Substitutions in a nanobody directed at a bacterial 3-hydroxyacyl-CoA dehydrogenase C-terminal domain-containing protein

Target sequence: MFGVADFQDIDRAAKGALRHPMGPFELMDLVGVDVAYLVRMAEYEQTGDEASKPHPVLAAKYATGDYGRKTGKGWYDYSE

Starting nanobody sequence: EVQLVESGGGLVQAGGSLRLSCVASGIPVETHFLAWYRQPPGNERDWVATIALGRIDYADSVKGRFTVSRDNAKNTLYLQMNSLEPEDTATYYCWDLLRDIWGQGTLVTVSS

Predicted structure:
Amino acid sequence: MFGVADFQDIDRAAKGALRHPMGPFELMDLVGVDVAYLVRMAEYEQTGDEASKPHPVLAAKYATGDYGRKTGKGWYDYSE
Amino acid sequence: EVQLVESGGGLVQAGGSLRLSCVASGIPVETHFLAWYRQPPGNERDWVATIALGRIDYADSVKGRFTVSRDNAKNTLYLQMNSLEPEDTATYYCWDLLRDIWGQGTLVTVSS
């Protein structure tokens, strides 16, 4: 997985080079960063597998309430 | 580490059906953002469908004919392809959007 700091580049490449209708991180903001976090956390709690543990930046977004479009901010800012 | 392996491709007559599988290893399939792409002979890869948690989107060209599903116990994503046409002939790939990981592909040939 590319580093989380590169998420804008990842989205640009997916839309430009692969013609995906939406960037992966834009898609996460659409479906809910909170849902993505909770699903990964439930797997981690169930399996104990450290590889399943949510990335620290994802955990921070969950803690601060940056859940995507529904909250106005996620990976991207939607406040306009 | 995450790996994706496609299977289920083959030769089928027009009007027929096939089910493709994408087996994920390393983490549960339900936590992946996964897409199906296809590459017709001599052409670029085209988007087919994407599953992101509880959301599924399809390309217009396959809506109503193709269905994505998953079996979390087998850590597998499926692509059910019905009413196949010769234009569906392609190598089908599974792609992890967030990790930028592709499988090796499985060939589907639809004969008229």

The site was a largely helical surface of the target, with a hydrophobic stretch running from P24 through L27, M28 and V31 to V39. It was flanked by the target's L18 and R19–H20–P21 loop, and by the charged R40 and E43. The starting nanobody covered the hydrophobic stretch with its three CDR loops and met L18 and the adjoining loop largely through its framework. Residues are numbered sequentially along each chain, without an antibody numbering scheme.

All structures and outcomes described here were computed, and none reflects a measurement of binding. Each candidate was made from, and compared with, the best design up to that point, called the parent.

1. The substitution of F to Y at position 33, in CDR1, ranked lower than the starting design and was not kept. F33 had rested against the target's L27, M28 and V31, whereas tyrosine reached only the first two. Its added hydroxyl was probably a poor match for this nonpolar surface.

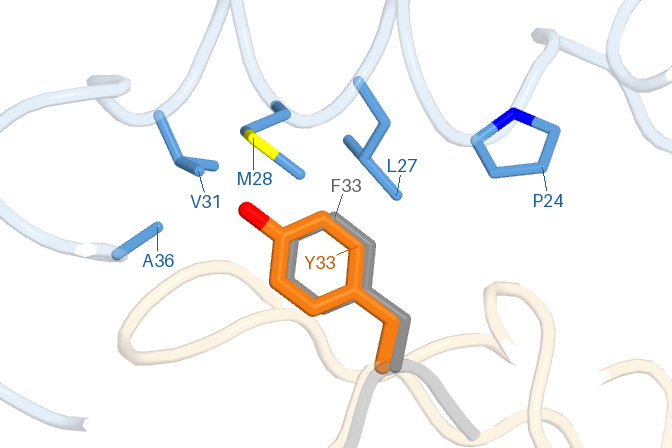
F to Y at position 33 beside target L27, M28 and V31, with the old side chain in gray, the new in orange and target residues in blue. Here and below, any dashes link polar atoms that lie close in one sampled model; the discussion ignores those that don't recur across predictions.

2. Combining A to Y at position 35, at the end of CDR1, with L to G at position 97, in CDR3, was strongly disfavored by the calculation. A35 had only grazed the target's H20, while L97 had lain against H20 and P24. The candidate had no reliable pose. Crowding by tyrosine or a cavity left by glycine could each have been responsible.

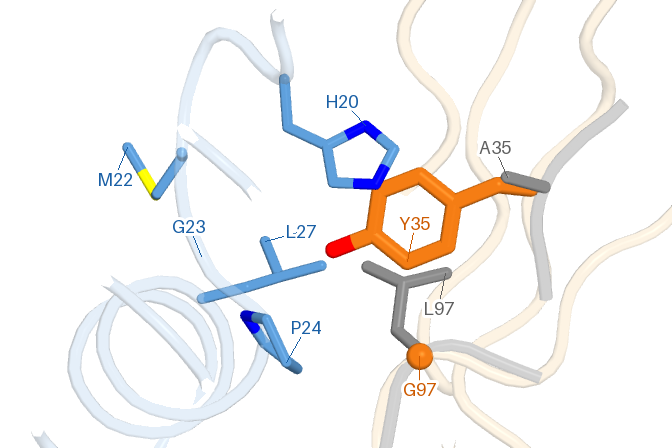
L to G at position 97 and A to Y at position 35, near target H20, P24 and L27.

3. With A to S at position 52, in CDR2, and L to R at position 97, the nanobody was far less likely to bind, by the model. No dependable complex emerged. Both substitutions brought polar groups to sites of nonpolar contact, against the target's L27 and its H20 and P24 respectively. Burying arginine's charge seemed the greater cost, although the two were not separated.

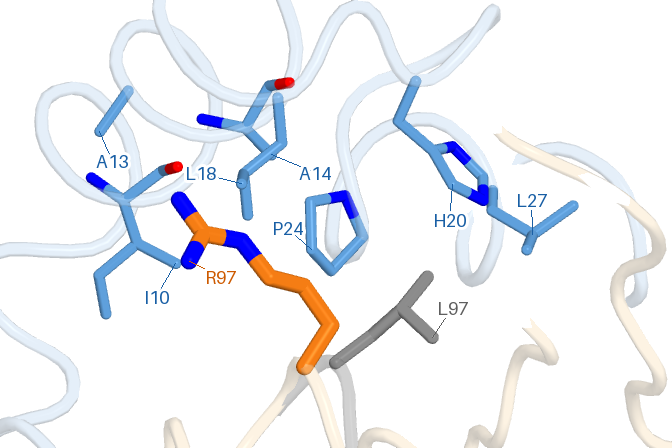
L to R at position 97, laid onto the parent's pose near target H20, P24 and L27.

4. Alone, L to I at position 97 underperformed badly in silico, and the model could not place the nanobody with confidence. Isoleucine matches leucine in size and hydrophobicity but branches closer to the backbone. The space beside the target's H20 and P24 therefore appeared to select for leucine's shape.

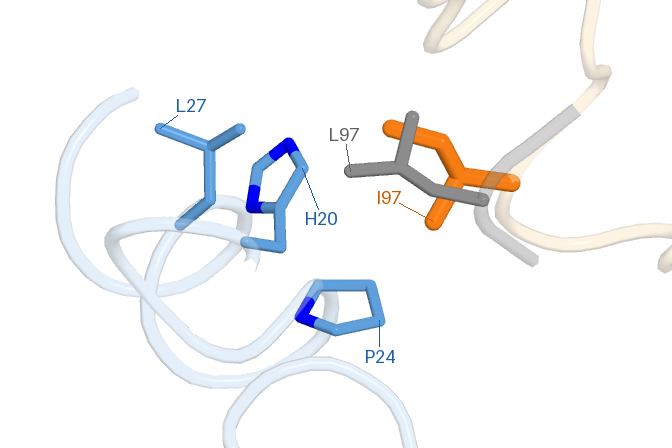
L to I at position 97, with target H20, P24 and L27.

5. Changing W to V at position 95, at the base of CDR3, ranked lower. The tryptophan had leaned on the target's L18, which valine was apparently too short to reach. The binder's L97 also lost the target's P24, and a new hydrogen bond from framework W47 to the target's H20 did not make up the difference.

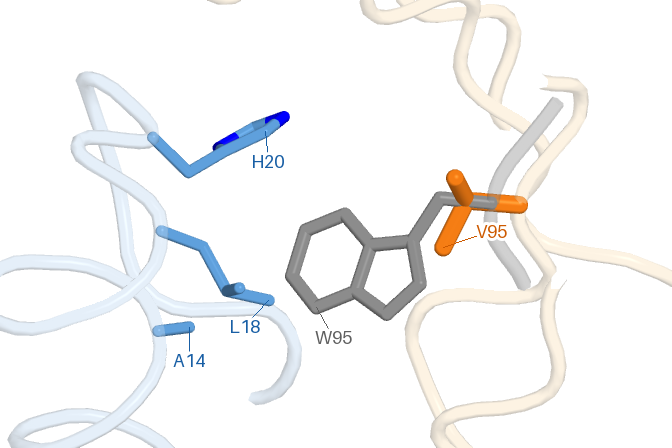
W to V at position 95, with target A14, L18 and H20.

6. The calculation heavily disfavored F to I at position 33, and it yielded no trustworthy pose. Isoleucine kept the nonpolar character but gave up the flat ring that had spanned the target's L27, M28 and V31. Together with candidate 1, this suggested a preference for an aromatic ring without a polar tip.

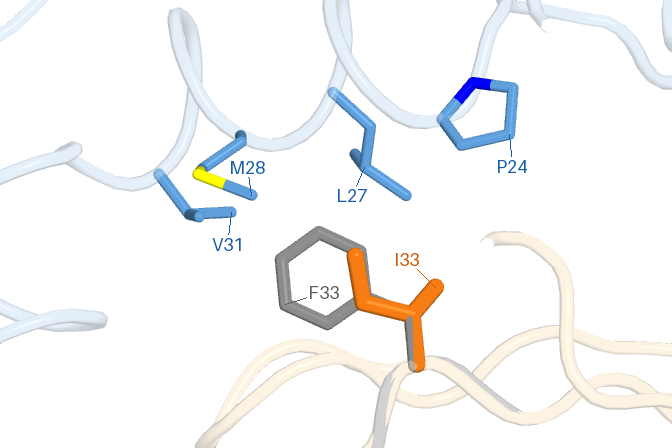
F to I at position 33, laid onto the parent's pose beside target L27, M28 and V31.

7. A candidate carrying T to F at position 31, in CDR1, ranked far lower. The small threonine had fitted against the target's V39 and R40. With phenylalanine the binding mode became uncertain, so no clash could be identified, but the ring plausibly needed more room than this spot offered.

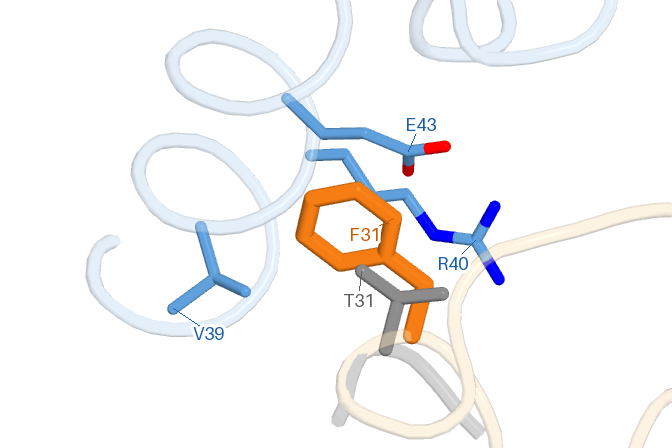
T to F at position 31, laid onto the parent's pose near target V39, R40 and E43.

8. Replacing W with E at position 95 made the nanobody less likely to bind, by the model. Glutamate scarcely reached the target's L18, and framework Y37 lost both its hydrogen bond to that residue's backbone and its contact with H20. Contacts gained elsewhere, with the target's M1, R40 and S52, did not compensate. As with valine, the loss of a broad cover for L18 was the likely cause.

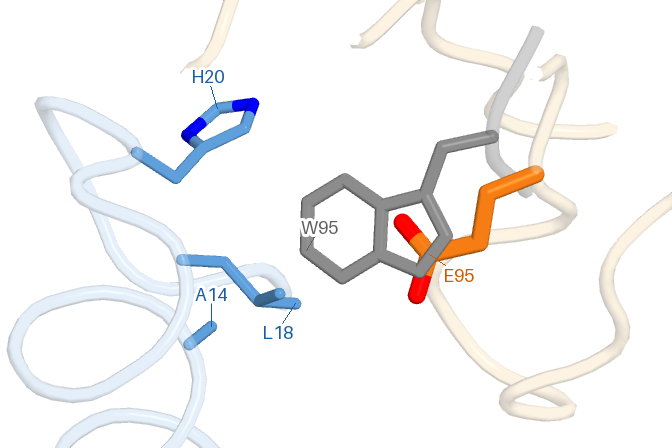
W to E at position 95, near target A14, L18 and H20.

9. The substitution of L to E at position 53, in CDR2, underperformed in silico. Leucine had nestled among the target's V31, V35 and A36. Glutamate kept the valines but lost A36, and framework R45 no longer made its backbone hydrogen bond to the target's R19. These nonpolar neighbors presumably offered a carboxylate nothing in exchange for the water it shed.

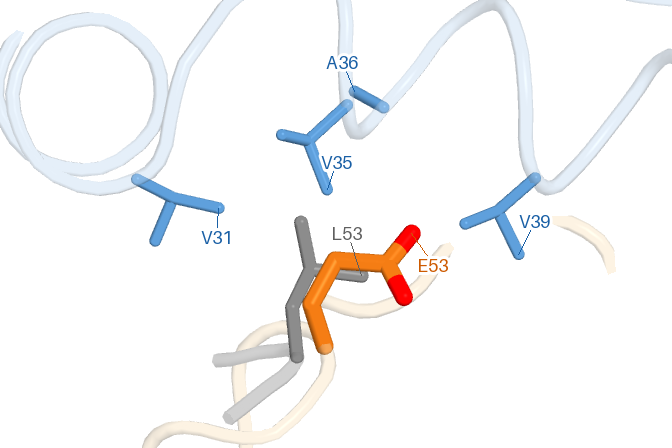
L to E at position 53, with target V31, V35, A36 and V39.

10. Changing D to W at position 100, in CDR3, outperformed the starting design in silico, and this candidate became the parent. Aspartate had touched only the target's F2, whereas tryptophan lay across I10, A13, A14 and L18. Alanines leave a shallow, nonpolar floor on a helix, and the large indole ring seemed well suited to covering it.

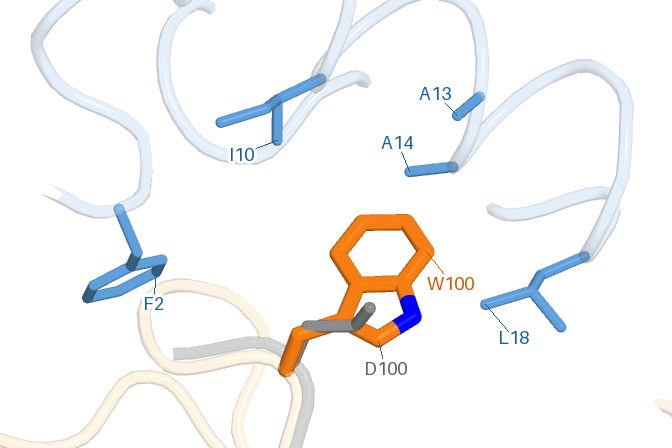
D to W at position 100, with target F2, I10, A13, A14 and L18.

11. The substitution of W to F at position 100 ranked far below the new parent. Phenylalanine retained the target's I10 but lost A13, A14 and L18. Aromatic character was evidently insufficient, and the reach of tryptophan's two fused rings appeared to matter.

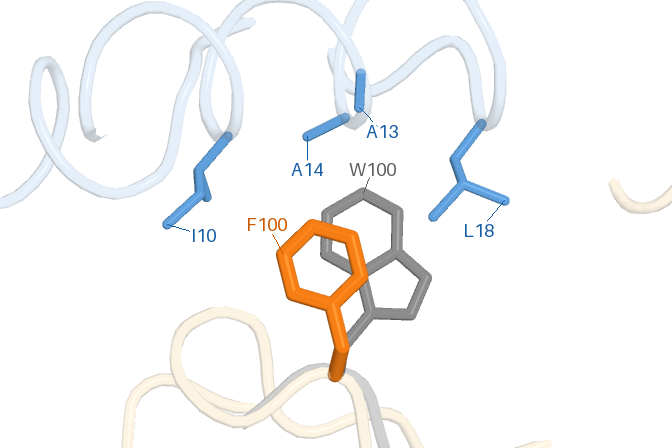
W to F at position 100, beside target I10, A13, A14 and L18.

12. Pairing A to Y at position 52 with R to L at position 99, in CDR3, was disfavored by the calculation. Tyrosine added the target's M28 and V31 to alanine's contact with L27. Leucine removed a positive charge near the target's R40 but found no lasting partner. Despite some gains elsewhere, the binder's R55, L97 and L98 lost the target's L30, P24 and M28 respectively. The bulkier ring may have displaced its neighbors, although neither substitution was tested alone.

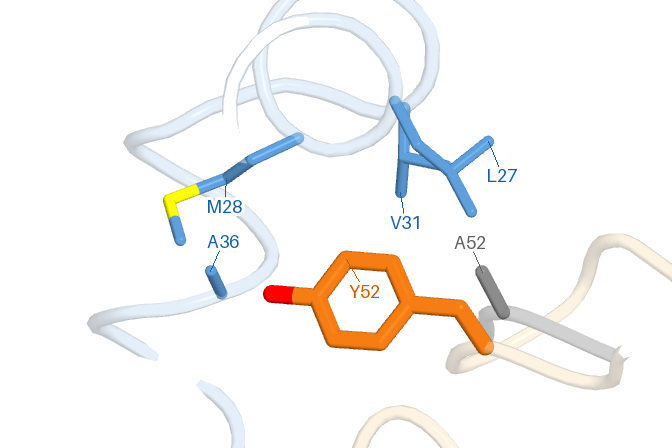
A to Y at position 52, with target L27, M28, V31 and A36.

13. With E to R at position 30, in CDR1, the nanobody was more likely to bind, by the model, and the substitution was carried forward alongside W100. Glutamate had sat near the target's E43, like charge against like, whereas arginine formed a salt bridge with it. Turning repulsion into attraction was the simplest explanation. The binder's L98 also gained a hydrogen bond between its backbone and that of the target's M1.

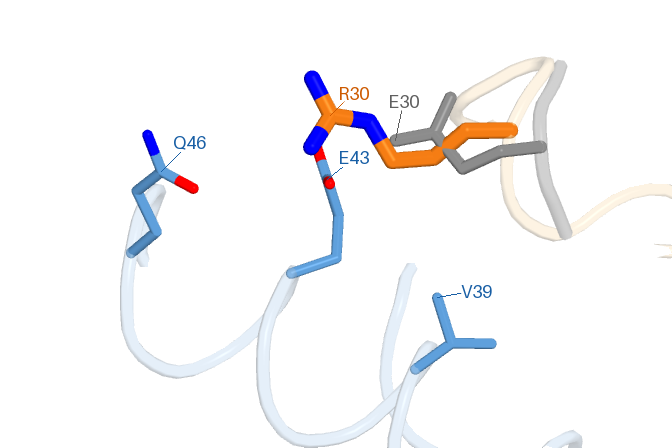
E to R at position 30, near target V39, E43 and Q46.

14. Together, A to L at position 52 and L to P at position 98, in CDR3, underperformed severely in silico. L52 added the target's V31, but P98 traded F2 and M28 for P24 and F25 and lost the backbone bond to M1. Proline has no amide hydrogen and restricts the backbone, which may have reshaped the loop. Framework hydrogen bonds to the target's L18 and R19 also disappeared. The damage could not be assigned to either substitution alone.

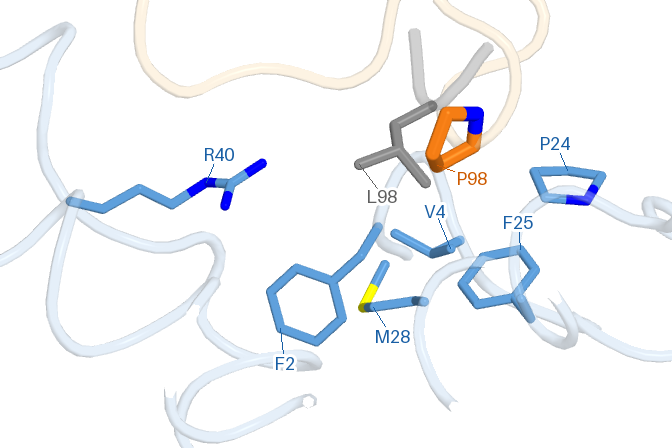
L to P at position 98, with target F2, P24, F25 and M28.

15. Tried in the current parent, F to Y at position 33 again ranked lower. This time both rings contacted the same target residues, L27 and M28, so local contacts did not explain the result. The visible losses were at the binder's L98, which gave up its backbone bond to the target's M1 and its contact with F2.

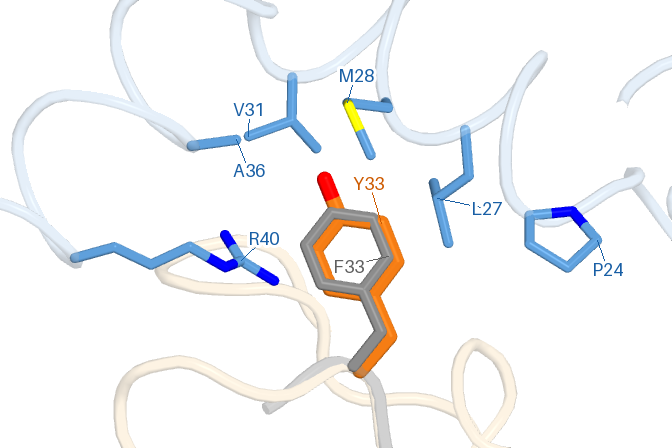
F to Y at position 33, near target P24, L27, M28 and V31.

16. The calculation disfavored T to N at position 31. Asparagine preserved the contact and backbone hydrogen bond with the target's R40 but lost V39 and E43, and the binder's L98 again lost its links to M1 and F2. Since phenylalanine had also fared poorly, threonine's compact, partly nonpolar side chain seemed the better fit.

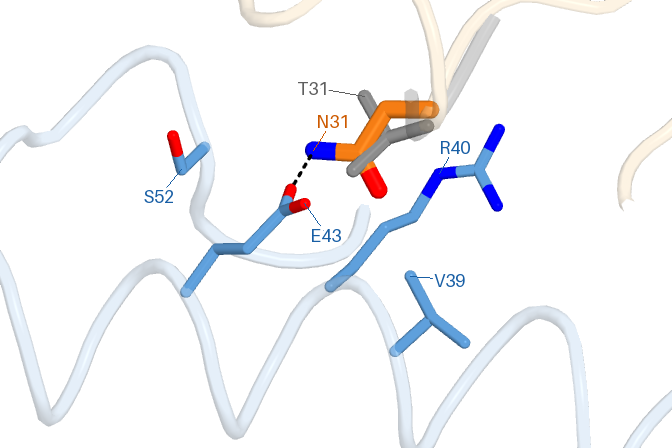
T to N at position 31, with target V39, R40, E43 and S52.

17. A candidate with D to H at position 57, in CDR2, and W to D at position 100 was less likely to bind, by the model. Histidine merely brushed the target's L27 and L30, from a position that had made no stable contact. Restoring aspartate surrendered the target's I10, A13, A14 and L18, leaving only M1. Candidate 10 pointed to this reversal as the probable cause.

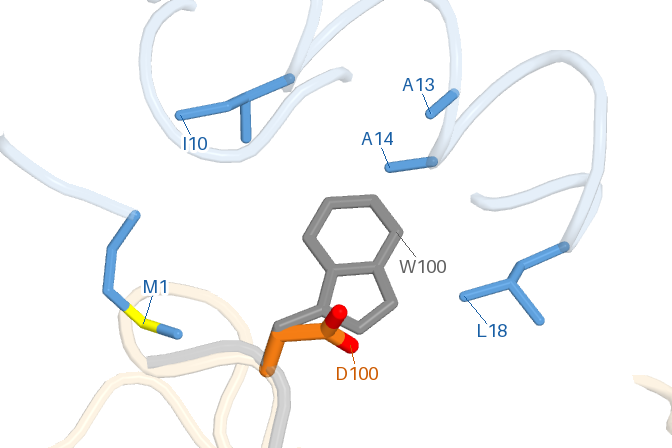
W to D at position 100, beside target M1, I10, A13, A14 and L18.

18. The combination of H to S at position 32, in CDR1, and R to L at position 55, in CDR2, was favored by the calculation, and both entered the parent. Neither residue at position 32 held a persistent target contact. L55 kept arginine's contacts with the target's L30 and V31 and added L27, while the binder's L98 picked up F25. A nonpolar side chain on a nonpolar patch was a plausible source of the gain, but an indirect contribution from serine could not be excluded.

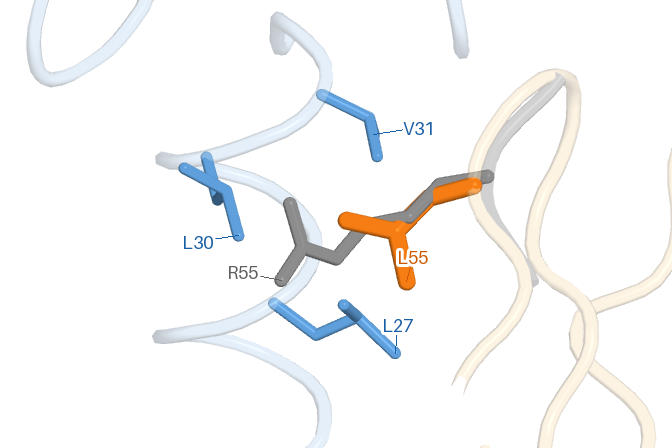
R to L at position 55, with target L27, L30 and V31.

19. Introducing L to N at position 53 with R to Y at position 99 ranked far lower, and the parent was retained. Asparagine kept the target's V31 and V35 but lost A36 and V39, echoing the polar substitution in candidate 9. Tyrosine made no sustained contact, whereas R99 had by now been hydrogen bonded to the backbone of the target's A51. Either loss could have contributed.

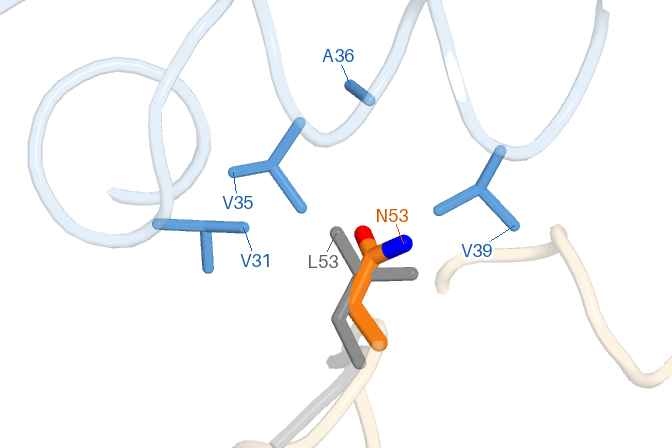
L to N at position 53, near target V31, V35, A36 and V39.

The best design overall was candidate 18, which ranked far higher than the start and had a confidently predicted interface. It carried E to R at position 30, H to S at position 32, R to L at position 55 and D to W at position 100.

Final nanobody sequence: EVQLVESGGGLVQAGGSLRLSCVASGIPVRTSFLAWYRQPPGNERDWVATIALGLIDYADSVKGRFTVSRDNAKNTLYLQMNSLEPEDTATYYCWDLLRWIWGQGTLVTVSS

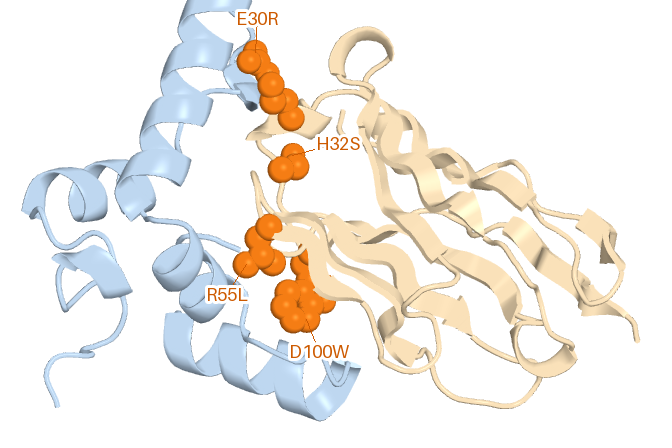
The whole final complex, with the target in pale blue, the binder in pale orange and the side chains that differ from the start as orange spheres.

The predictions favored a binder that covered the target's nonpolar surfaces with closely fitted side chains. These were F33 against L27 and M28, L97 against H20 and P24, L53 among V31, V35, A36 and V39, and tryptophans at positions 95 and 100, the first on L18 and the second extending over I10, A13 and A14. Leucines at positions 55 and 98 completed this cover, although they were varied only alongside other substitutions. Near the charged edge, the calculation preferred arginine at position 30, opposite the target's E43, and a compact threonine at position 31. Framework Y37 and E44 to W47, never varied, held the target's L18 to P21 through packing, hydrogen bonds and salt bridges.

The predictions argued against an acidic residue facing the target's E43, polar side chains at binder position 53, smaller replacements for either tryptophan, and bulk at position 31. Enlarging A52 and placing proline at position 98 were suspect, on the evidence of paired substitutions only. Even conservative exchanges at positions 33, 97 and 100 were disfavored, which suggested that this target rewarded the shape of a side chain as well as its hydrophobicity.